The target is a bacterial TfoX/Sxy family protein: MAVSNTEKEYAMYVVDLMQSIGPVYSKKMFGGYGIFLDGLMFGLIANSVLYLKADKATETDFTERGLEAFSYQKQGKIFKLGYFQAPEETLDNIGEMRDWANKAYSVAIRAANPKKKK

The starting nanobody, numbered sequentially along its chain, is: QVQLVESGGGSAQPGGSLRLSCAVSGSISRIFKMGWFRQAPGKQRELVARIDRFTGKTNYADSVKGRFTISRDNGWNTVYLQSNSLKPEDSAVYYCNVKKLNVEENKIIDYWGQGTQVTVSS

The predicted pose of the binder on its target:
Amino acid sequence: MAVSNTEKEYAMYVVDLMQSIGPVYSKKMFGGYGIFLDGLMFGLIANSVLYLKADKATETDFTERGLEAFSYQKQGKIFKLGYFQAPEETLDNIGEMRDWANKAYSVAIRAANPKKKK
Amino acid sequence: QVQLVESGGGSAQPGGSLRLSCAVSGSISRIFKMGWFRQAPGKQRELVARIDRFTGKTNYADSVKGRFTISRDNGWNTVYLQSNSLKPEDSAVYYCNVKKLNVEENKIIDYWGQGTQVTVSS
Repeated sequence: MAVSNTEKEYAMYVVDLMQSIGPVYSKKMFGGYGIFLDGLMFGLIANSVLYLKADKATETDFTERGLEAFSYQKQGKIFKLGYFQAPEETLDNIGEMRDWANKAYSVAIRAANPKKKK
Repeated sequence: QVQLVESGGGSAQPGGSLRLSCAVSGSISRIFKMGWFRQAPGKQRELVARIDRFTGKTNYADSVKGRFTISRDNGWNTVYLQSNSLKPEDSAVYYCNVKKLNVEENKIIDYWGQGTQVTVSS
């Protein structure tokens, strides 16, 4: 019997949990899943861990909780994408997921509209 | 809709073992945690052991750490509790529980089995 880490099911669960912020969807991407709303990526899933988009305005909210940045290695060098682990409570608390997902989506909106970064 | 049926309860001597089983029927889609709770007469229901369906991470009550082990089959159709080194204080009705996201109602729902009695003689 095949034993699977059900990362596809995890991505579906995360998307369903985020529906309070809008019609969130996922796309299979190299190494995992991207999490999108209105064509803007604001989350990613790698190795069954959810990461949320952050910027200078929000990253302290993650680091003060000890949440780690997503990183990957390419050609011996480590790259970071501006995504941080979601707090554990987001996965079993709809209100917490709404608040943190909205925070990440707001980062994605600011990145897509640079003139509104005032 | 999920239905849970516990089995494997019964009587044990102190130091003995029992293996509890929970048959899970219905769709396991959007179940993210499965576990065991117990309730002794006159006491509140308490967590015994829990497993995260996506990561496999387990959590145990302090009173059972090192003695009890939660596990499951590959398809998550059965969840087990191996209960070793049993003590009279472990006597209770044991309940299987799953937590499932109901997308249409946008809420997390607990499902419970009927319970199985564990009695450890004093």

All structures and binding outcomes here come from computational prediction, and none has been measured experimentally.

The first variant combines Phe54Tyr in the binder's CDR2 with Leu101His in CDR3, and its predicted binding is much weaker than that of the starting design. Originally, Phe54 rests against target Glu9, Tyr10 and Tyr13, and Leu101 against target Tyr13, Asp16 and Leu17, all helical residues. The variant cannot be placed reliably on the target. Both substitutions add polarity where nonpolar packing may be needed, but their effects cannot be separated. The starting design remains the incumbent.

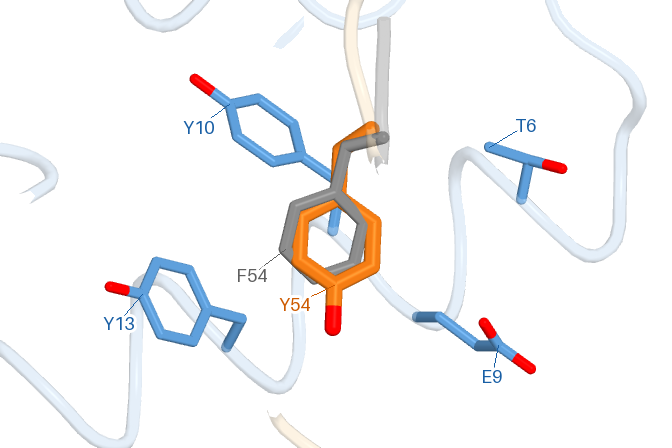
Phe54Tyr, with the old side chain in gray, the new one in orange, and target Thr6, Glu9, Tyr10 and Tyr13 in blue. Each close-up shows one of several predicted models, with close polar atoms joined by dashes; the text follows the consensus of the predictions, so the two can differ.

Val103Lys, in CDR3, leaves predicted binding about the same. Valine touches target Asp16, and lysine keeps that contact while adding a salt bridge. The cost of desolvating and ordering a flexible side chain may offset the attraction. Val103 stays.

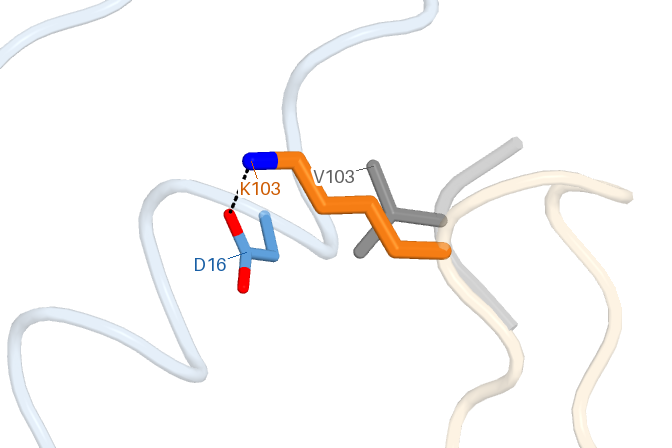
Val103Lys beside target Asp16.

The Phe54Ile variant is predicted to bind far more weakly. Isoleucine still meets target Glu9, Tyr10 and Tyr13, while binder Thr55 gains contact with target Tyr10 and binder Asn106 moves from target Ile94 to Ser20. These contacts do not explain so large a loss, although a branched side chain may fit the tyrosines less well than a flat ring.

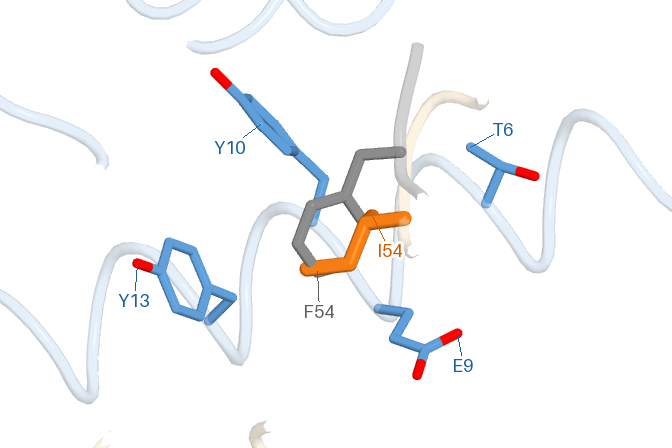
Phe54Ile with target Thr6, Glu9, Tyr10 and Tyr13.

Pairing Leu101Ile with Ile108Val in CDR3 gives a large predicted loss. In the incumbent, Leu101 lies on the target helix and Ile108 against target Asp92 and Ile94, but the variant has no dependable binding geometry. Both side chains remain hydrophobic, which suggests that shape or size matters at one or both sites.

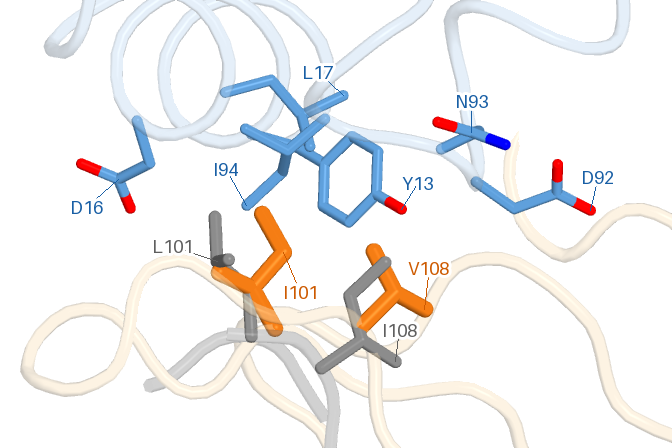
Leu101Ile and Ile108Val with target Tyr13, Asp16, Leu17, Asp92, Asn93 and Ile94.

A variant carrying Phe54Thr and Lys57Arg in CDR2 greatly underperforms in silico. Its position on the target is uncertain. Arginine could in principle preserve the salt bridge from Lys57 to target Glu88, whereas threonine cannot cover the surface that Phe54 does. Ring removal is thus the likelier cause, though it is not isolated here.

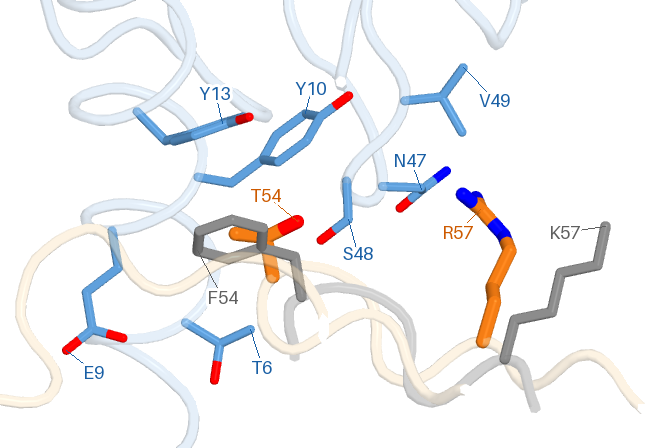
Phe54Thr and Lys57Arg with target Thr6, Glu9, Tyr10, Tyr13, Asn47, Ser48 and Val49.

With Phe54Ser alone, the nanobody is expected to be a much weaker binder. No reliable complex emerges. A small, polar serine presumably leaves bare the patch of target Glu9, Tyr10 and Tyr13 that the phenyl ring covers.

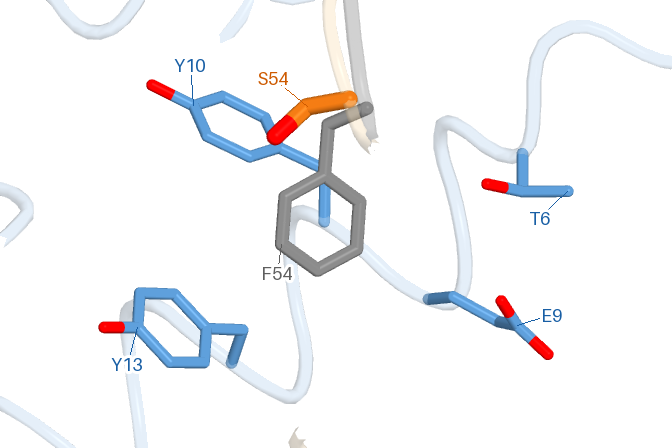
Phe54Ser laid onto the incumbent's pose, with target Thr6, Glu9, Tyr10 and Tyr13.

Asn106Leu, in CDR3, performs on a par with the incumbent in silico. Asparagine touches target Ile94, whereas leucine lies against target Ser20. Binder Phe32 also gains contact with target Leu91, and binder Lys33 loses its salt bridge to target Asp92. These exchanges may roughly cancel, and Asn106 is retained.

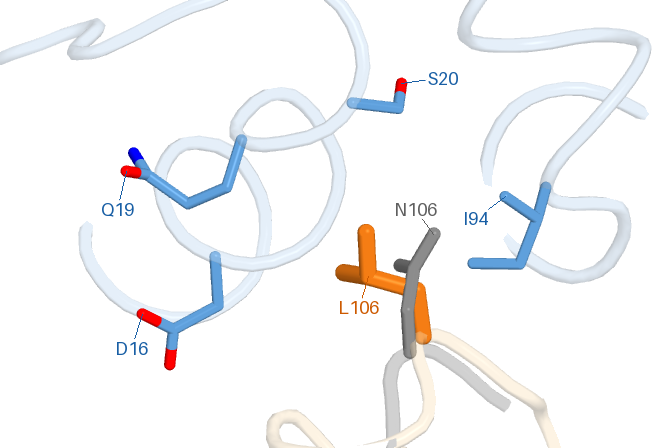
Asn106Leu with target Asp16, Gln19, Ser20 and Ile94.

For Phe54Asn, predicted binding is far weaker. The variant's placement is too uncertain to assign contacts. The amide is planar, but it is smaller and much more polar than a phenyl ring, and probably a poor replacement against target Tyr10 and Tyr13.

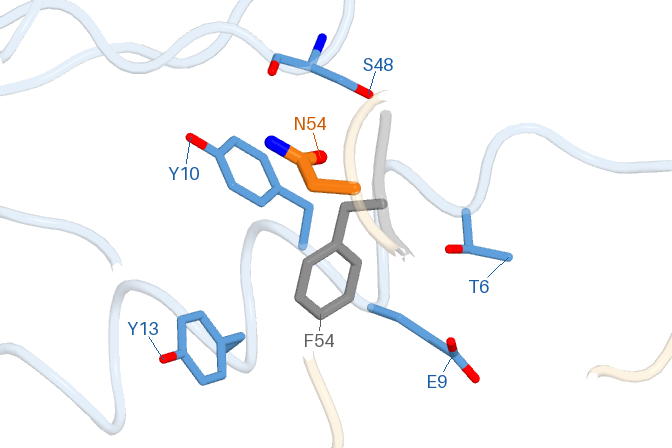
Phe54Asn laid onto the incumbent's pose, with target Thr6, Glu9, Tyr10, Tyr13 and Ser48.

The variant combining Phe32Tyr in CDR1 with Ile108Leu in CDR3 is predicted to bind more tightly. Tyr32 keeps the contacts with target Tyr13 and Asp92 and also reaches Leu91. Leu108, like isoleucine, sits against target Asp92 and Ile94. Binder Lys33 replaces Lys57 as the salt-bridge partner of target Glu88. A closer fit around target Leu91 to Ile94 is plausible, but neither substitution can be credited alone. Both are carried forward in the new incumbent.

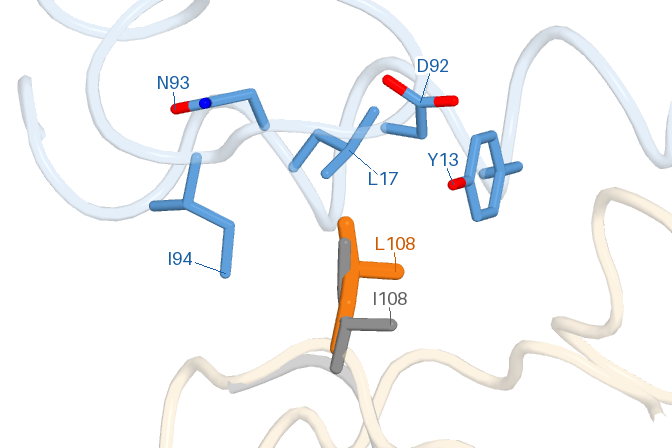
Ile108Leu with target Tyr13, Leu17, Asp92, Asn93 and Ile94.

Leu101Phe underperforms this incumbent in silico. Leucine now contacts target Tyr13, Asp16, Leu17 and Ile94, and phenylalanine reaches the same residues. However, binder Val103 loses target Asp16 and binder Asn106 loses target Ile94, suggesting that the bulkier ring displaces neighboring parts of CDR3.

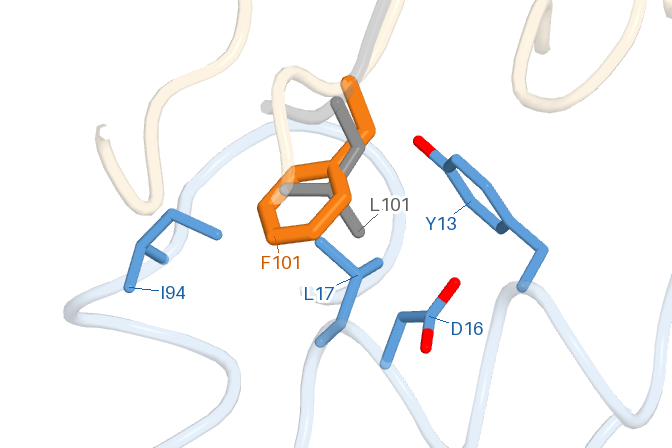
Leu101Phe with target Tyr13, Asp16, Leu17 and Ile94.

Phe54Met produces a large predicted loss. The incumbent's ring contacts target Thr6 as well as Glu9, Tyr10 and Tyr13, while the variant finds no well-defined placement. Methionine is sizable and nonpolar but flexible, so hydrophobicity alone appears insufficient here.

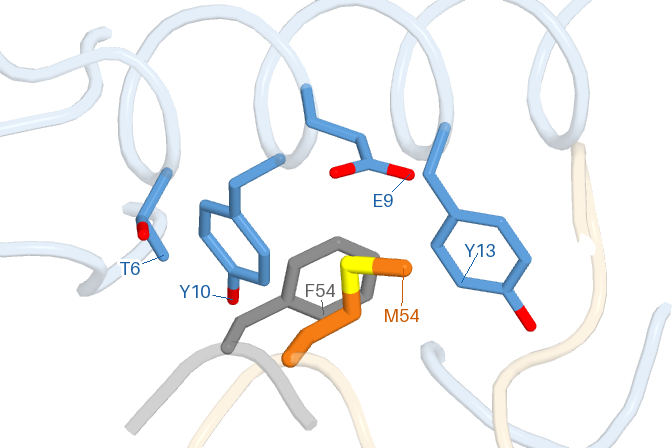
Phe54Met with target Thr6, Glu9, Tyr10 and Tyr13.

The Leu101Gly variant is expected to be a far weaker binder, and it cannot be positioned with confidence. Glycine removes the side chain that spans target Tyr13, Asp16, Leu17 and Ile94, probably leaving a gap and loosening CDR3.

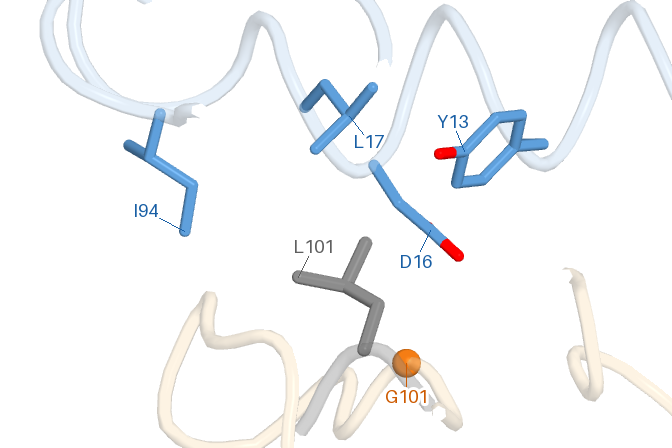
Leu101Gly with target Tyr13, Asp16, Leu17 and Ile94.

With Lys107Tyr and Leu108Ile together in CDR3, predicted binding is much weaker. Residue 107 only grazes target Ile94 as either lysine or tyrosine. Residue 108, returned to isoleucine, keeps target Asp92 but loses Ile94. The result is compatible with a preference for leucine at 108, but this small contact change hardly explains its size, and Tyr107 may contribute.

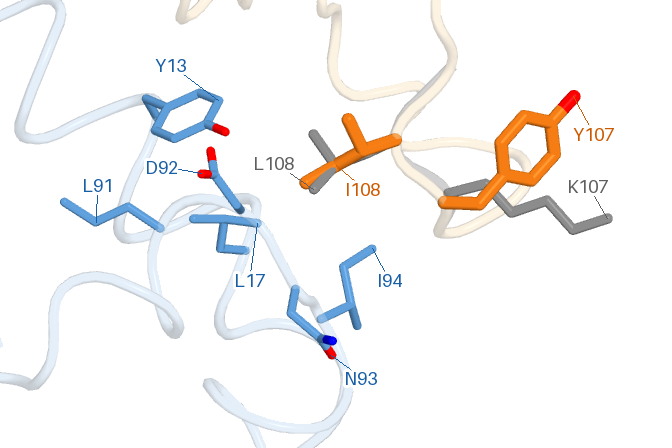
Lys107Tyr and Leu108Ile with target Tyr13, Leu17, Leu91, Asp92, Asn93 and Ile94.

Combining Leu101Phe with Leu108Tyr gives a variant that greatly underperforms in silico. The nanobody shifts on the target, with Phe101 retaining only target Asp16 and Ile94, and Tyr108 only Ile94. Binder Tyr32 leaves target Leu91 and Asp92 to hydrogen-bond with Asp16, against which binder Arg30 now also rests. The salt bridge from binder Lys33 to target Glu88 disappears, and binder Asp52 approaches the like-charged target Asp92. The two rings may be too bulky for the original arrangement.

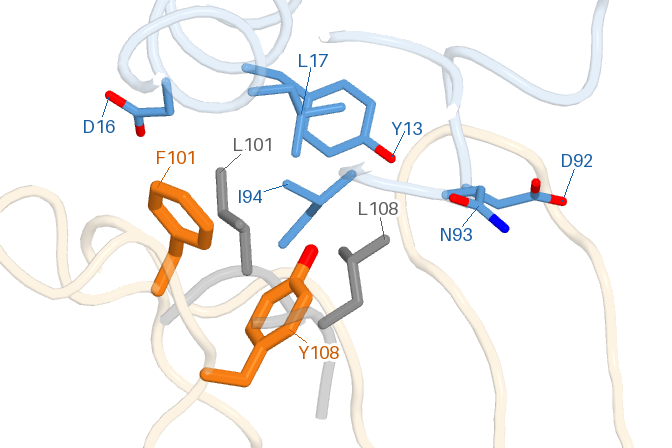
Leu101Phe and Leu108Tyr with target Tyr13, Asp16, Leu17, Asp92, Asn93 and Ile94.

Lys99Arg, in CDR3, yields a predicted gain. Lysine scarcely reaches target Asp92, whereas arginine lies against it, forms a salt bridge with it and hydrogen-bonds to its backbone. The longer reach and multiple donors of the guanidinium group probably allow this combination. It apparently outweighs the contacts lost between binder Phe54 and target Thr6 and between binder Leu108 and target Ile94. This variant becomes the incumbent.

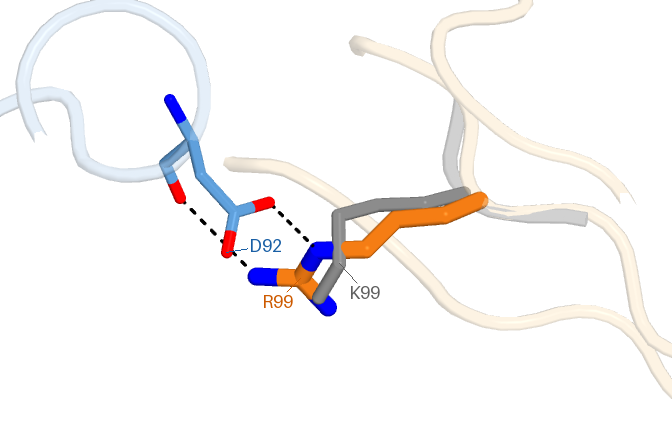
Lys99Arg beside target Asp92.

With Leu101Ile alone, the nanobody is predicted to bind much more weakly. Isoleucine keeps target Tyr13, Asp16 and Leu17 but loses Ile94, as does binder Asn106. Binder Arg99 no longer packs closely against target Asp92, although binder Phe54 regains target Thr6. Branching nearer the backbone may prevent residue 101 from spanning the helix and Ile94.

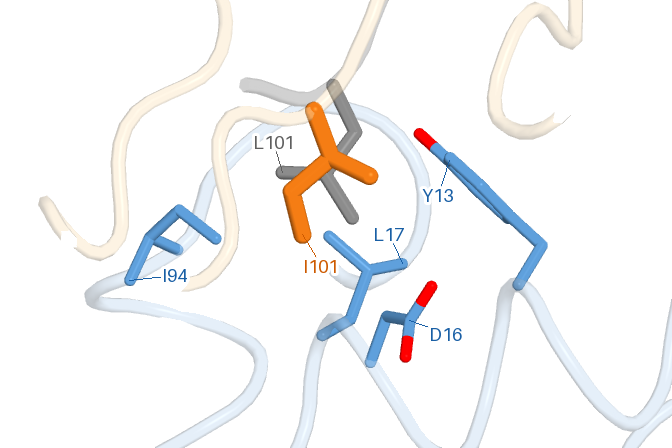
Leu101Ile with target Tyr13, Asp16, Leu17 and Ile94.

Leu101Lys brings a large predicted loss, with no trustworthy geometry for the complex. Lysine could in principle pair with target Asp16, but taking leucine's place would likely bury its charge among target Tyr13, Leu17 and Ile94.

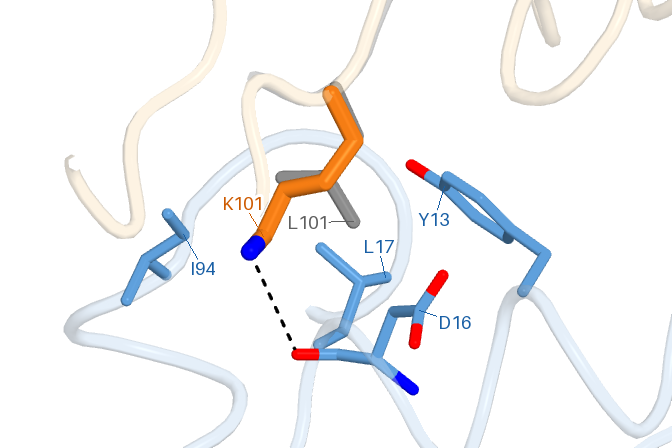
Leu101Lys with target Tyr13, Asp16, Leu17 and Ile94.

Tyr32Leu leaves predicted binding essentially unchanged. Leucine keeps target Tyr13 and Asp92 but gives up Leu91, while binder Lys33 gains a salt bridge to target Asp92. Neither the ring nor its hydroxyl seems essential in this background. The incumbent keeps Tyr32.

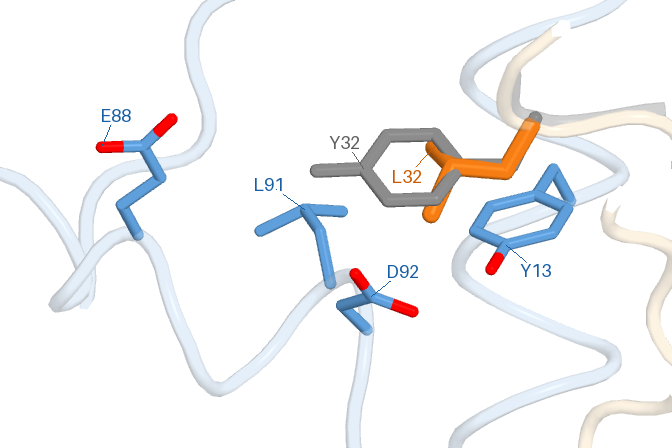
Tyr32Leu with target Tyr13, Glu88, Leu91 and Asp92.

The best design overall carries Phe32Tyr, Lys99Arg and Ile108Leu. Its predicted binding is much stronger than that of the starting nanobody, and its interface is modelled with moderate confidence.

Its sequence is: QVQLVESGGGSAQPGGSLRLSCAVSGSISRIYKMGWFRQAPGKQRELVARIDRFTGKTNYADSVKGRFTISRDNGWNTVYLQSNSLKPEDSAVYYCNVRKLNVEENKLIDYWGQGTQVTVSS

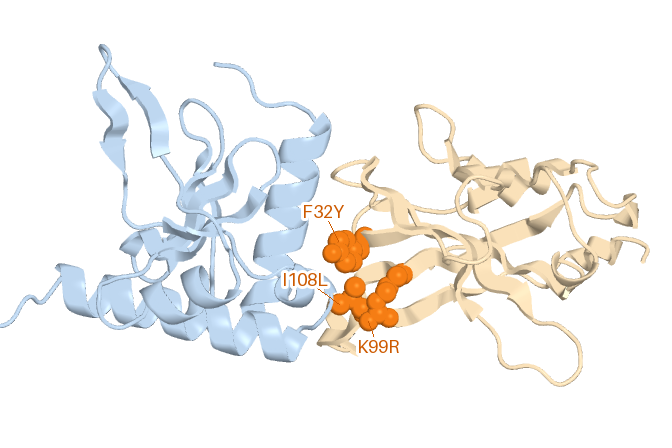
The final complex, with the target in pale blue, the binder in pale orange, and side chains that differ from the start as orange spheres.

Against this target, the predictions favor two closely fitted hydrophobic anchors flanked by positive charges. Binder position 54 does best with phenylalanine against target Glu9, Tyr10 and Tyr13. Position 101 does best with leucine, which spans target Tyr13, Asp16, Leu17 and Ile94. Arginine is preferred to lysine at 99, where it engages both the side chain and backbone of target Asp92. Binder Arg30 and Arg53 form further salt bridges with target Asp16 and Glu9, respectively, although neither is varied here. Tyr32 and Leu108 are favored as a pair near target Asp92, with leucine serving about equally well at 32. Lysine at 103 and leucine at 106 are tolerated without benefit.

The predictions disfavor small, polar or aliphatic replacements at binder position 54, and glycine, charge, branching near the backbone or aromatic bulk at 101, especially with a second ring at 108. At the two anchors, side-chain shape appears to matter as well as hydrophobicity, and touching the same target residues is not enough to preserve predicted binding.